The target is an N-acetyltransferase domain-containing protein: MLHERLLQEYDIPHLKRIDRREVIHELYRLQDGHLLCYPQHEVVTGWPPGEAEQDARLLLACHRRGGWLYGAFDEERLVAAAVVDCLVIHNAGLHLRQLKFLHVSHDYRGRGLGQRLFGLAAEQARRLGGEGLYVSATPSRHTVDFYRRLGCELLLAPDPELYRLEPEDIHLYLRLA

The starting design is a 64-residue minibinder: MTAYERFFATLKRMQRRQMRRYVRMLKESGGSEEVIEQIRQFLRDLGVSEEQIDELIEELLAAL

The two are predicted to dock like this:
Amino acid sequence: MLHERLLQEYDIPHLKRIDRREVIHELYRLQDGHLLCYPQHEVVTGWPPGEAEQDARLLLACHRRGGWLYGAFDEERLVAAAVVDCLVIHNAGLHLRQLKFLHVSHDYRGRGLGQRLFGLAAEQARRLGGEGLYVSATPSRHTVDFYRRLGCELLLAPDPELYRLEPEDIHLYLRLA
Amino acid sequence: MTAYERFFATLKRMQRRQMRRYVRMLKESGGSEEVIEQIRQFLRDLGVSEEQIDELIEELLAAL
Repeated sequence: MLHERLLQEYDIPHLKRIDRREVIHELYRLQDGHLLCYPQHEVVTGWPPGEAEQDARLLLACHRRGGWLYGAFDEERLVAAAVVDCLVIHNAGLHLRQLKFLHVSHDYRGRGLGQRLFGLAAEQARRLGGEGLYVSATPSRHTVDFYRRLGCELLLAPDPELYRLEPEDIHLYLRLA
Repeated sequence: MTAYERFFATLKRMQRRQMRRYVRMLKESGGSEEVIEQIRQFLRDLGVSEEQIDELIEELLAAL
């Protein structure tokens, strides 16, 4: 039985306990305004070297400025988390809040937990007065299809700063009703 | 093509992502020795020779 709660600063070092393993078989790339899917085998064995520490610093800063950090726990173990930044990104004619983090541990996937956390993140963006969510998605077919199934749409003109950081990501947004 | 560009073209997607993050950190730190050493270690882990590492670091610092 999982329980869920807001995360505090003392939880942030434990984000690295989320099991990021996956096997990728296909990627998307954006070409002439269209998503093209192509075969690409990648094995993600865990957190890329240094990334857990980098993310912890960024998420601590996000938390301190009033960002929303939310986690799911199996007993004491953090197994999934979602983060919504309070900073506004202006794009697609909307005031968007970034979904900065959404990961579910390998063995807890396929149970609707990711969809549940995304829904809570969307509700939080609305509470902040936002008109939508901004997502810089890793370009795996699974990840992009997940967000698109949940209503996210392709950004053809992504945020310049976020694009510079992740030009190979698929940049998406969700318009809130 | 610069040495960095030729090297970058040999990387897999996740390595390119990590390299972009390190280059950004180097720029934001103004070339701090702490970040330089992190980049050196990343390149060693990829199996890059010390000679090529020196060349790449020198090129990255010159571009700041």

The binder meets the target through its arginine-rich second helix. The site is largely acidic: target Glu42 lies on a strand, Glu51 and Asp55 on a helix with Gln54, and Glu166 and Glu168 in a loop, with Pro48 and Pro139 offering nonpolar surface. All structures and binding changes here are computed by a model, not measured. Each design is built on and compared with the best so far, called the working design.

## Design 1: Q18D

Q18D is predicted to be unfavorable for binding. Binder Gln18, on helix 2, rests against target Pro48. Asp keeps that contact but puts a negative charge near target Glu51, and repulsion is the likely cost.

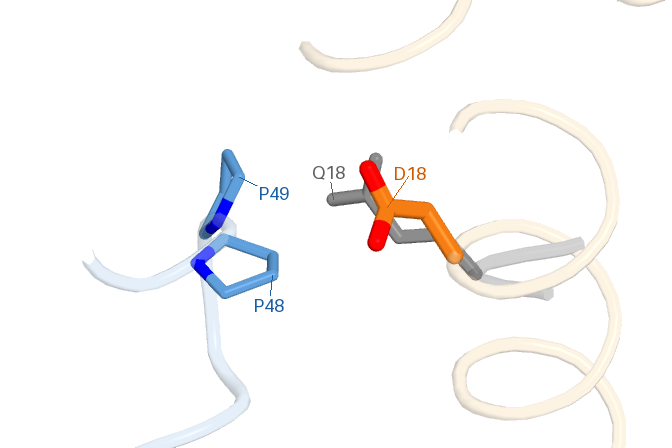
Q18D beside target Pro48 and Pro49, with the old side chain gray, the new one orange and target residues blue. Throughout, dashed lines are the polar contacts of just the one model drawn; the text follows the consensus of the predictions, so the two can differ.

## Design 2: R13T, R17E, R21K, R24Q

As far as predicted binding goes, this set is severely detrimental. Binder Arg13 pairs with target Glu42, Arg17 with Glu51 and Glu166, and Arg21 with Asp55 and Glu166, while Arg24 lies against Leu165. The variant has no reliable placement, plausibly because so much positive charge is gone, though no single edit can be blamed.

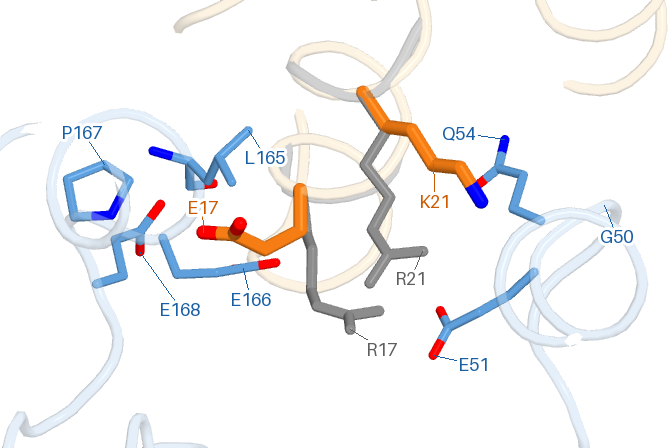
R21K and R17E laid onto the earlier pose, near target Glu51, Gln54 and Glu166.

## Design 3: R20M

If R20M is applied, binding is expected to drop sharply. Binder Arg20 leans on target Pro167 and forms a salt bridge with Glu168. Met is long but uncharged, and the model no longer settles on a pose, suggesting that the salt bridge is an anchor.

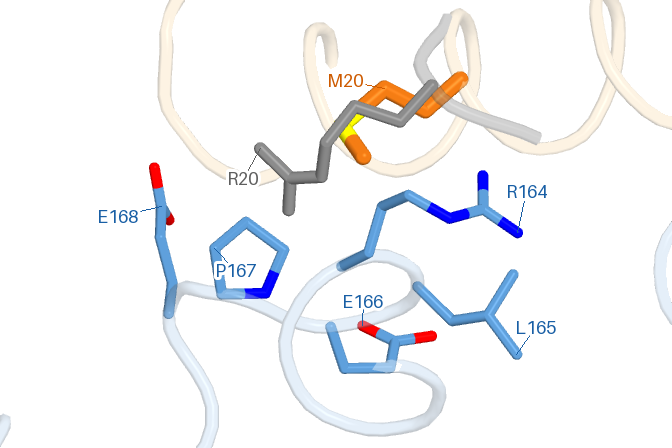
R20M beside the target loop from Arg164 to Glu168.

## Design 4: R17Y, R20Y

This pair is predicted to be highly unfavorable. Tyrosines cannot replace the binder's salt bridges from Arg17 to target Glu51 and Glu166, or from Arg20 to Glu168. Again, no dependable pose emerges.

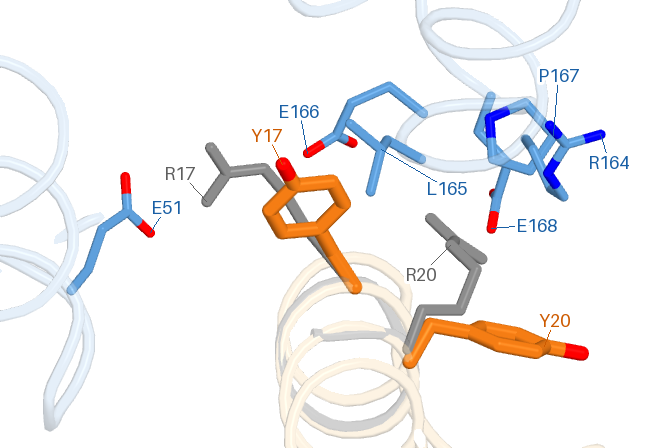
R20Y and R17Y laid onto the earlier pose, near target Glu51, Glu166 and Glu168.

## Design 5: R13L, Y22H, R24K, M25I

For modelled binding, these edits are detrimental. Binder Leu13 gives up the salt bridge to target Glu42 but sits against Leu27 and Pro139, with backbone hydrogen bonds to Gln40 and Glu42. Binder Lys12 and Met14 also gain contacts.

Farther along the helix, His22 and Ile25 make no lasting contact, Lys24 only grazes target Leu165, and Arg21 loses target Asp55. Those losses may outweigh the gains.

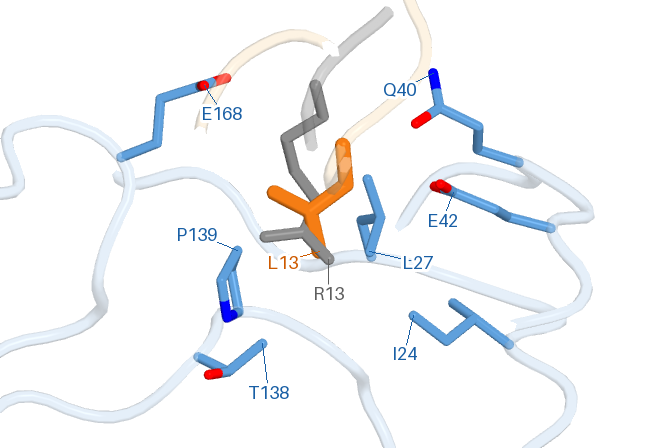
R13L near target Leu27, Gln40, Glu42 and Pro139.

## Design 6: R13Y, R21P

With these edits, predicted binding stays about flat. The pose shifts, and binder Tyr13 nestles against target Leu27, Pro139 and Glu168, its backbone hydrogen-bonding to Gln40 and Glu42. Binder Met14 also engages Glu42.

Pro21, a poor helix former, loses everything Arg21 touched, and binder residues 17, 18 and 25 shed contacts too. Gains and losses may cancel. The starting sequence remains the working design.

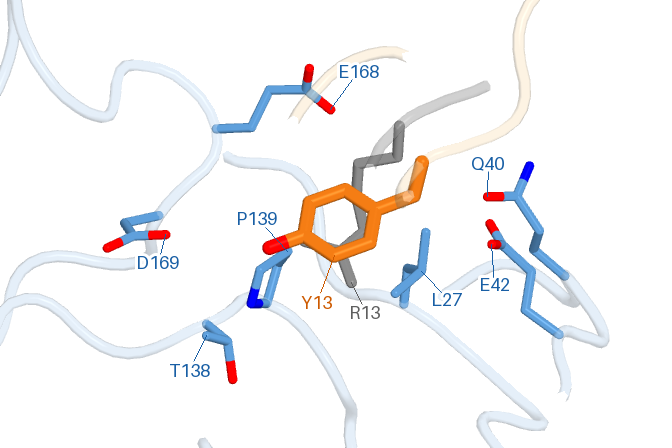
R13Y near target Leu27, Glu42, Pro139 and Glu168.

## Design 7: R20Q

R20Q is computed to be strongly unfavorable. Gln can hydrogen-bond but cannot form binder Arg20's salt bridge to target Glu168, and the pose becomes uncertain. With polar and nonpolar replacements both faring badly, charge looks like the requirement.

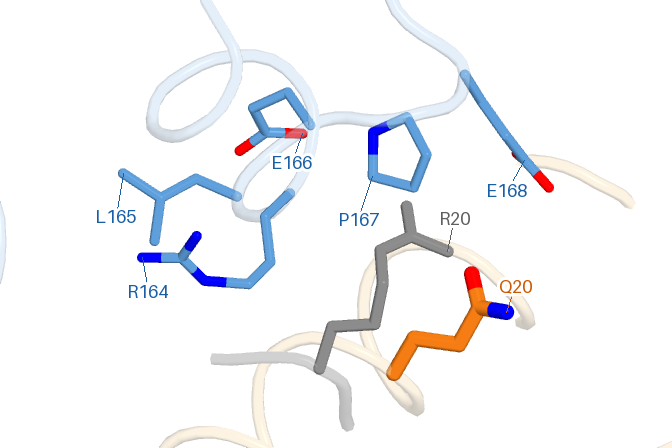
R20Q beside target Pro167 and Glu168.

## Design 8: R13K, R17A

In terms of predicted binding, this pair is very detrimental. The binder adopts a different pose: Lys13 pairs with target Glu166 instead of Glu42, and Ala17 touches Glu168, with Arg17's salt bridges gone. Keeping a positive charge at 13 is not enough here to hold the original arrangement.

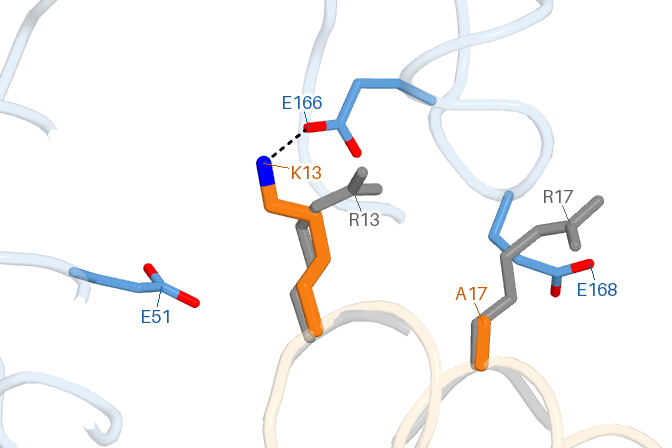
R13K and R17A with the old binder laid onto the new pose, near target Glu51, Glu166 and Glu168.

## Design 9: R21Y

If R21Y is applied, predicted binding goes up. Binder Arg21 has salt bridges to target Asp55 and Glu166 and touches Glu51 and Gln54. Tyr keeps only the packing against Gln54, and binder Gln18 leaves target Pro48. The contacts don't explain the gain, but this arginine is evidently dispensable. This becomes the working design.

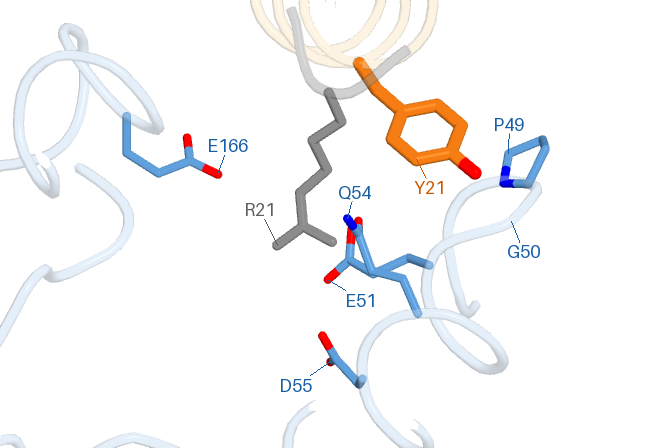
R21Y near target Glu51, Gln54, Asp55 and Glu166.

## Design 10: Y22F

Y22F has essentially no predicted effect. Binder Tyr22 only brushes target Pro49, and Phe makes no consistent contact, so the hydroxyl seems to contribute little. Tyr22 stays.

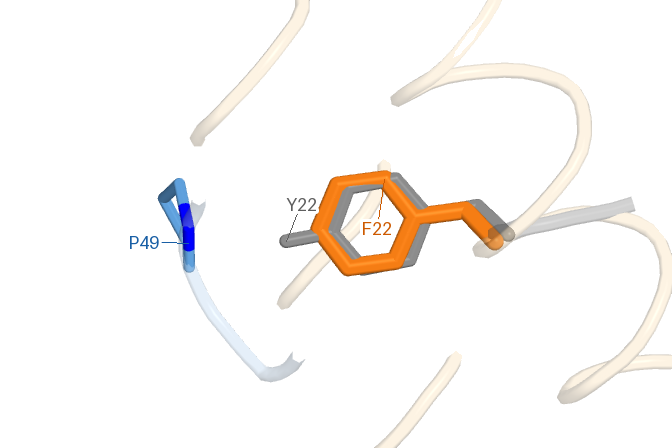
Y22F beside target Pro49.

## Design 11: M14H, Q15E, Y21Q, E55A

As far as modelled binding goes, this combination is highly detrimental. Binder His14 packs against target Pro48, which Met14 only skimmed, and Gln21 keeps the contact with Gln54 while adding a hydrogen bond. Binder positions 15 and 55 (the latter on helix 4) stay clear of the target. These contacts don't account for so large a drop.

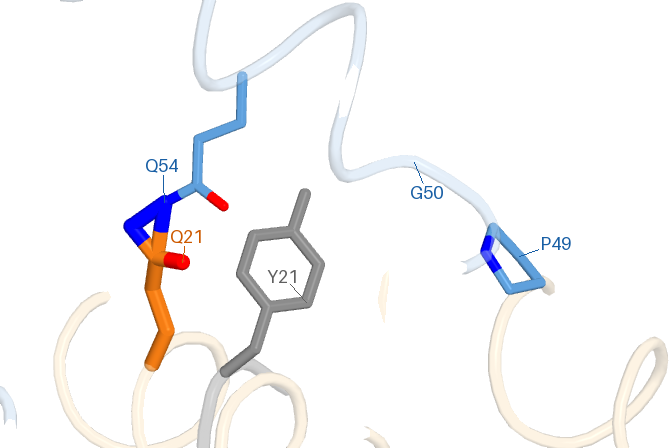
Y21Q near target Pro49, Gly50 and Gln54.

## Design 12: R13I, R16E, R20K, Y22F

With these edits, binding is expected to fall steeply. No trustworthy pose remains. Ile13 cannot keep the binder's salt bridge to target Glu42, and Glu16 would put an acid where Arg16 paired with target Glu168. That reversal is a reasonable suspect, but it is not separated from the conservative changes at 20 and 22.

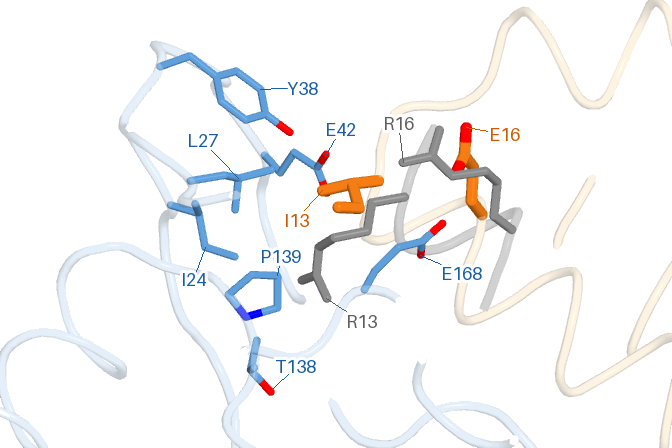
R13I and R16E near target Leu27, Glu42, Pro139 and Glu168.

## Design 13: R13Y, Q18D, Y21N, I36V

This set is predicted to be favorable. In a shifted pose, binder Tyr13 trades the salt bridge to target Glu42 for packing against Ile24, Leu27, Pro139 and Glu168, plus backbone hydrogen bonds to Gln40 and Glu42. Binder Met14 adds a backbone bond to Glu42 and lies against it and Val44. Asn21 swaps Tyr's contact with target Gln54 for hydrogen bonds to Glu51 and the Pro49 backbone.

Binder Asp18 touches Pro49 without Gln18's hydrogen bond, and Val36, on helix 3, is off the interface. Binder Arg17 lets go of target Glu166, and Arg24 of Leu165. No edit can take sole credit, and Q18D, unfavorable alone earlier, may just be tolerated. All four enter the working design.

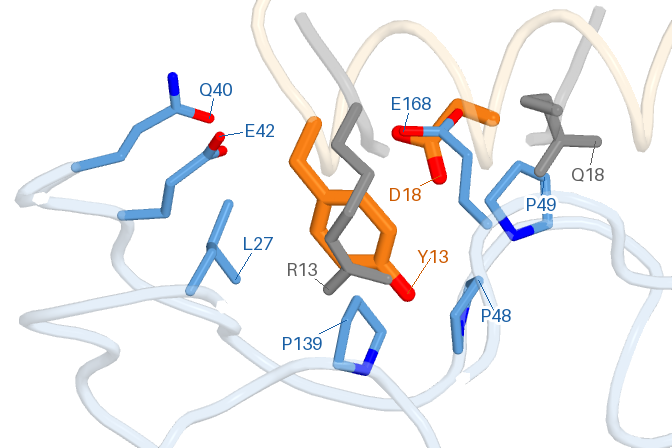
R13Y and Q18D near target Leu27, Glu42, Pro49 and Pro139.

## Design 14: N21Q

For predicted binding, N21Q is detrimental. Binder Gln21 keeps the hydrogen bond to the target's Pro49 backbone but reaches Gln54 instead of Glu51, and binder Met14 loses its backbone bond to Glu42. The extra methylene probably fits this pose less well.

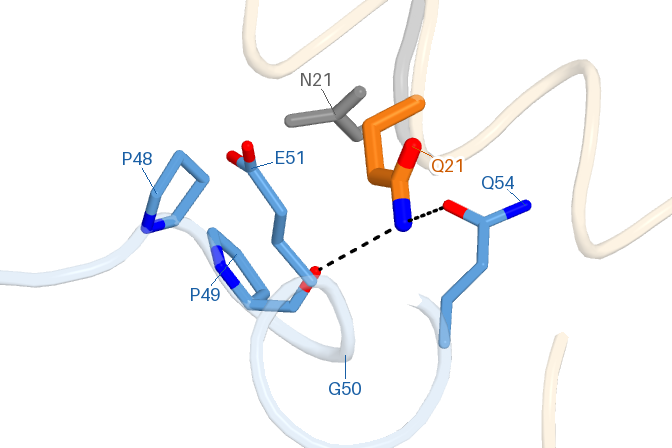
N21Q near target Pro49, Glu51 and Gln54.

## Design 15: Q15V, R16N, D18Y, E28T

If these edits are applied, modelled binding goes down substantially. Binder Asn16 loses the salt bridge to target Glu168, and Thr28 the one to target Arg57. Val15 makes no lasting contact, and Met14's backbone bond to Glu42 disappears. Tyr18 covers target Pro48 and Pro49, and binder Arg20 picks up Glu166, but these apparently do not compensate.

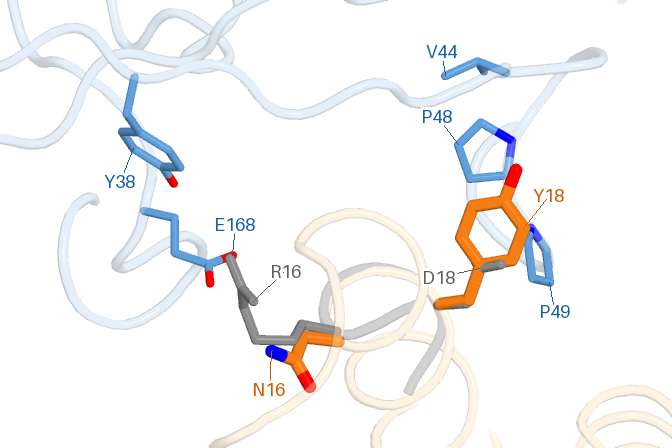
D18Y and R16N near target Pro48, Pro49 and Glu168.

## Design 16: K12R, R20K

This pair is computed to be favorable. Binder Lys12, in the loop before helix 2, only skims the target. Arg12 lies against target Gln40 and Glu42, hydrogen-bonds to the His41 backbone and forms a salt bridge with Glu42. Binder Lys20 packs less than Arg did but keeps the salt bridge to Glu168, while Arg24 comes near the like charge of target Arg57. The new contacts point to Arg12, though it is not tested alone. Both edits join the working design.

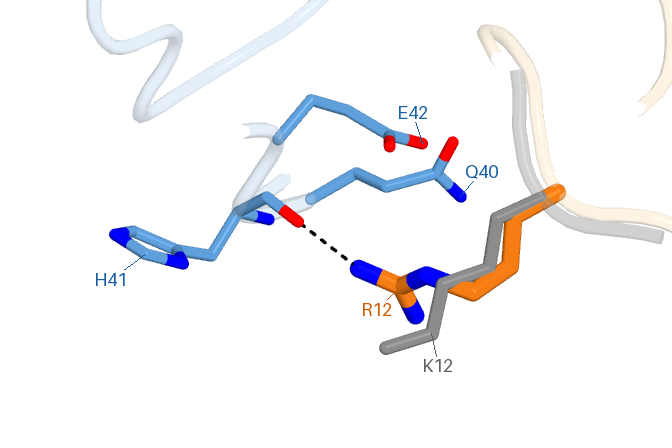
K12R beside target Gln40, His41 and Glu42.

## Design 17: M14R, R16A, K20H, E28R

As far as predicted binding goes, this set is severely detrimental. Binder Ala16 and His20 both forfeit salt bridges to target Glu168, and Arg28 faces target Arg57 with a like charge where Glu paired with it. Arg14 loses contact with target Val44, and binder residues 13 and 14 lose their backbone bonds to Glu42. Any of these could contribute.

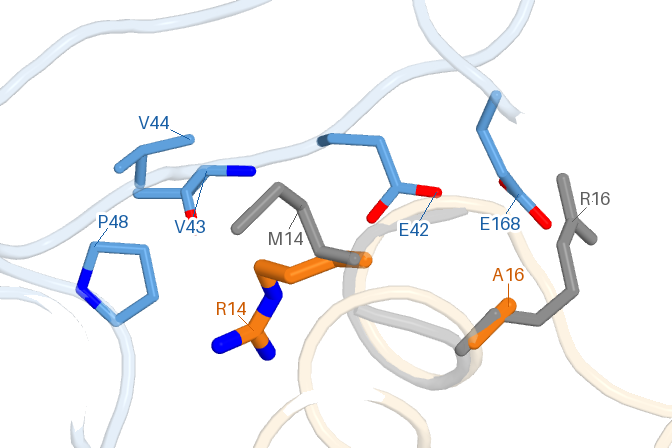
M14R and R16A near target Glu42, Val44 and Glu168.

## What the target wants

The best overall is design 16, carrying K12R, R13Y, Q18D, R20K, R21N and I36V, with a confidently modelled interface and much better predicted binding than the start: MTAYERFFATLRYMQRRDMKNYVRMLKESGGSEEVVEQIRQFLRDLGVSEEQIDELIEELLAAL

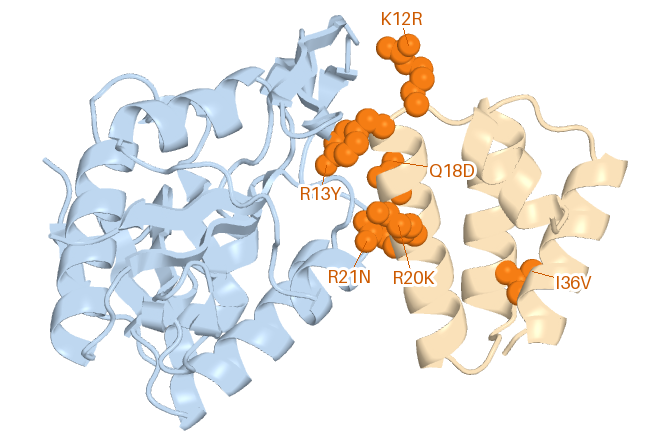
The final complex, with the target pale blue, the binder pale orange and side chains that differ from the start as orange spheres.

The predictions favor positive charge at binder position 20, either Arg or Lys, facing target Glu168. They also support keeping Arg16 against Glu168, Arg17 against Glu51 and Glu28 against target Arg57, although those positions change only alongside others.

At the start of the helix, the favored arrangement has binder Arg12 pairing with target Glu42, Tyr13 packing against Leu27 and Pro139, and Met14 lying on Val44, with the backbone of 13 and 14 bonded to Glu42. In this pose, position 21 prefers the short amide of Asn to Gln, for reaching target Pro49 and Glu51. Binder Arg24 adds hydrogen bonds to target Gly50 and Gln54, while the hydroxyl at 22 seems optional.

The predictions argue against neutralizing position 20, removing several helix 2 salt bridges together, or placing like charges opposite target Glu168, Glu51 or Arg57.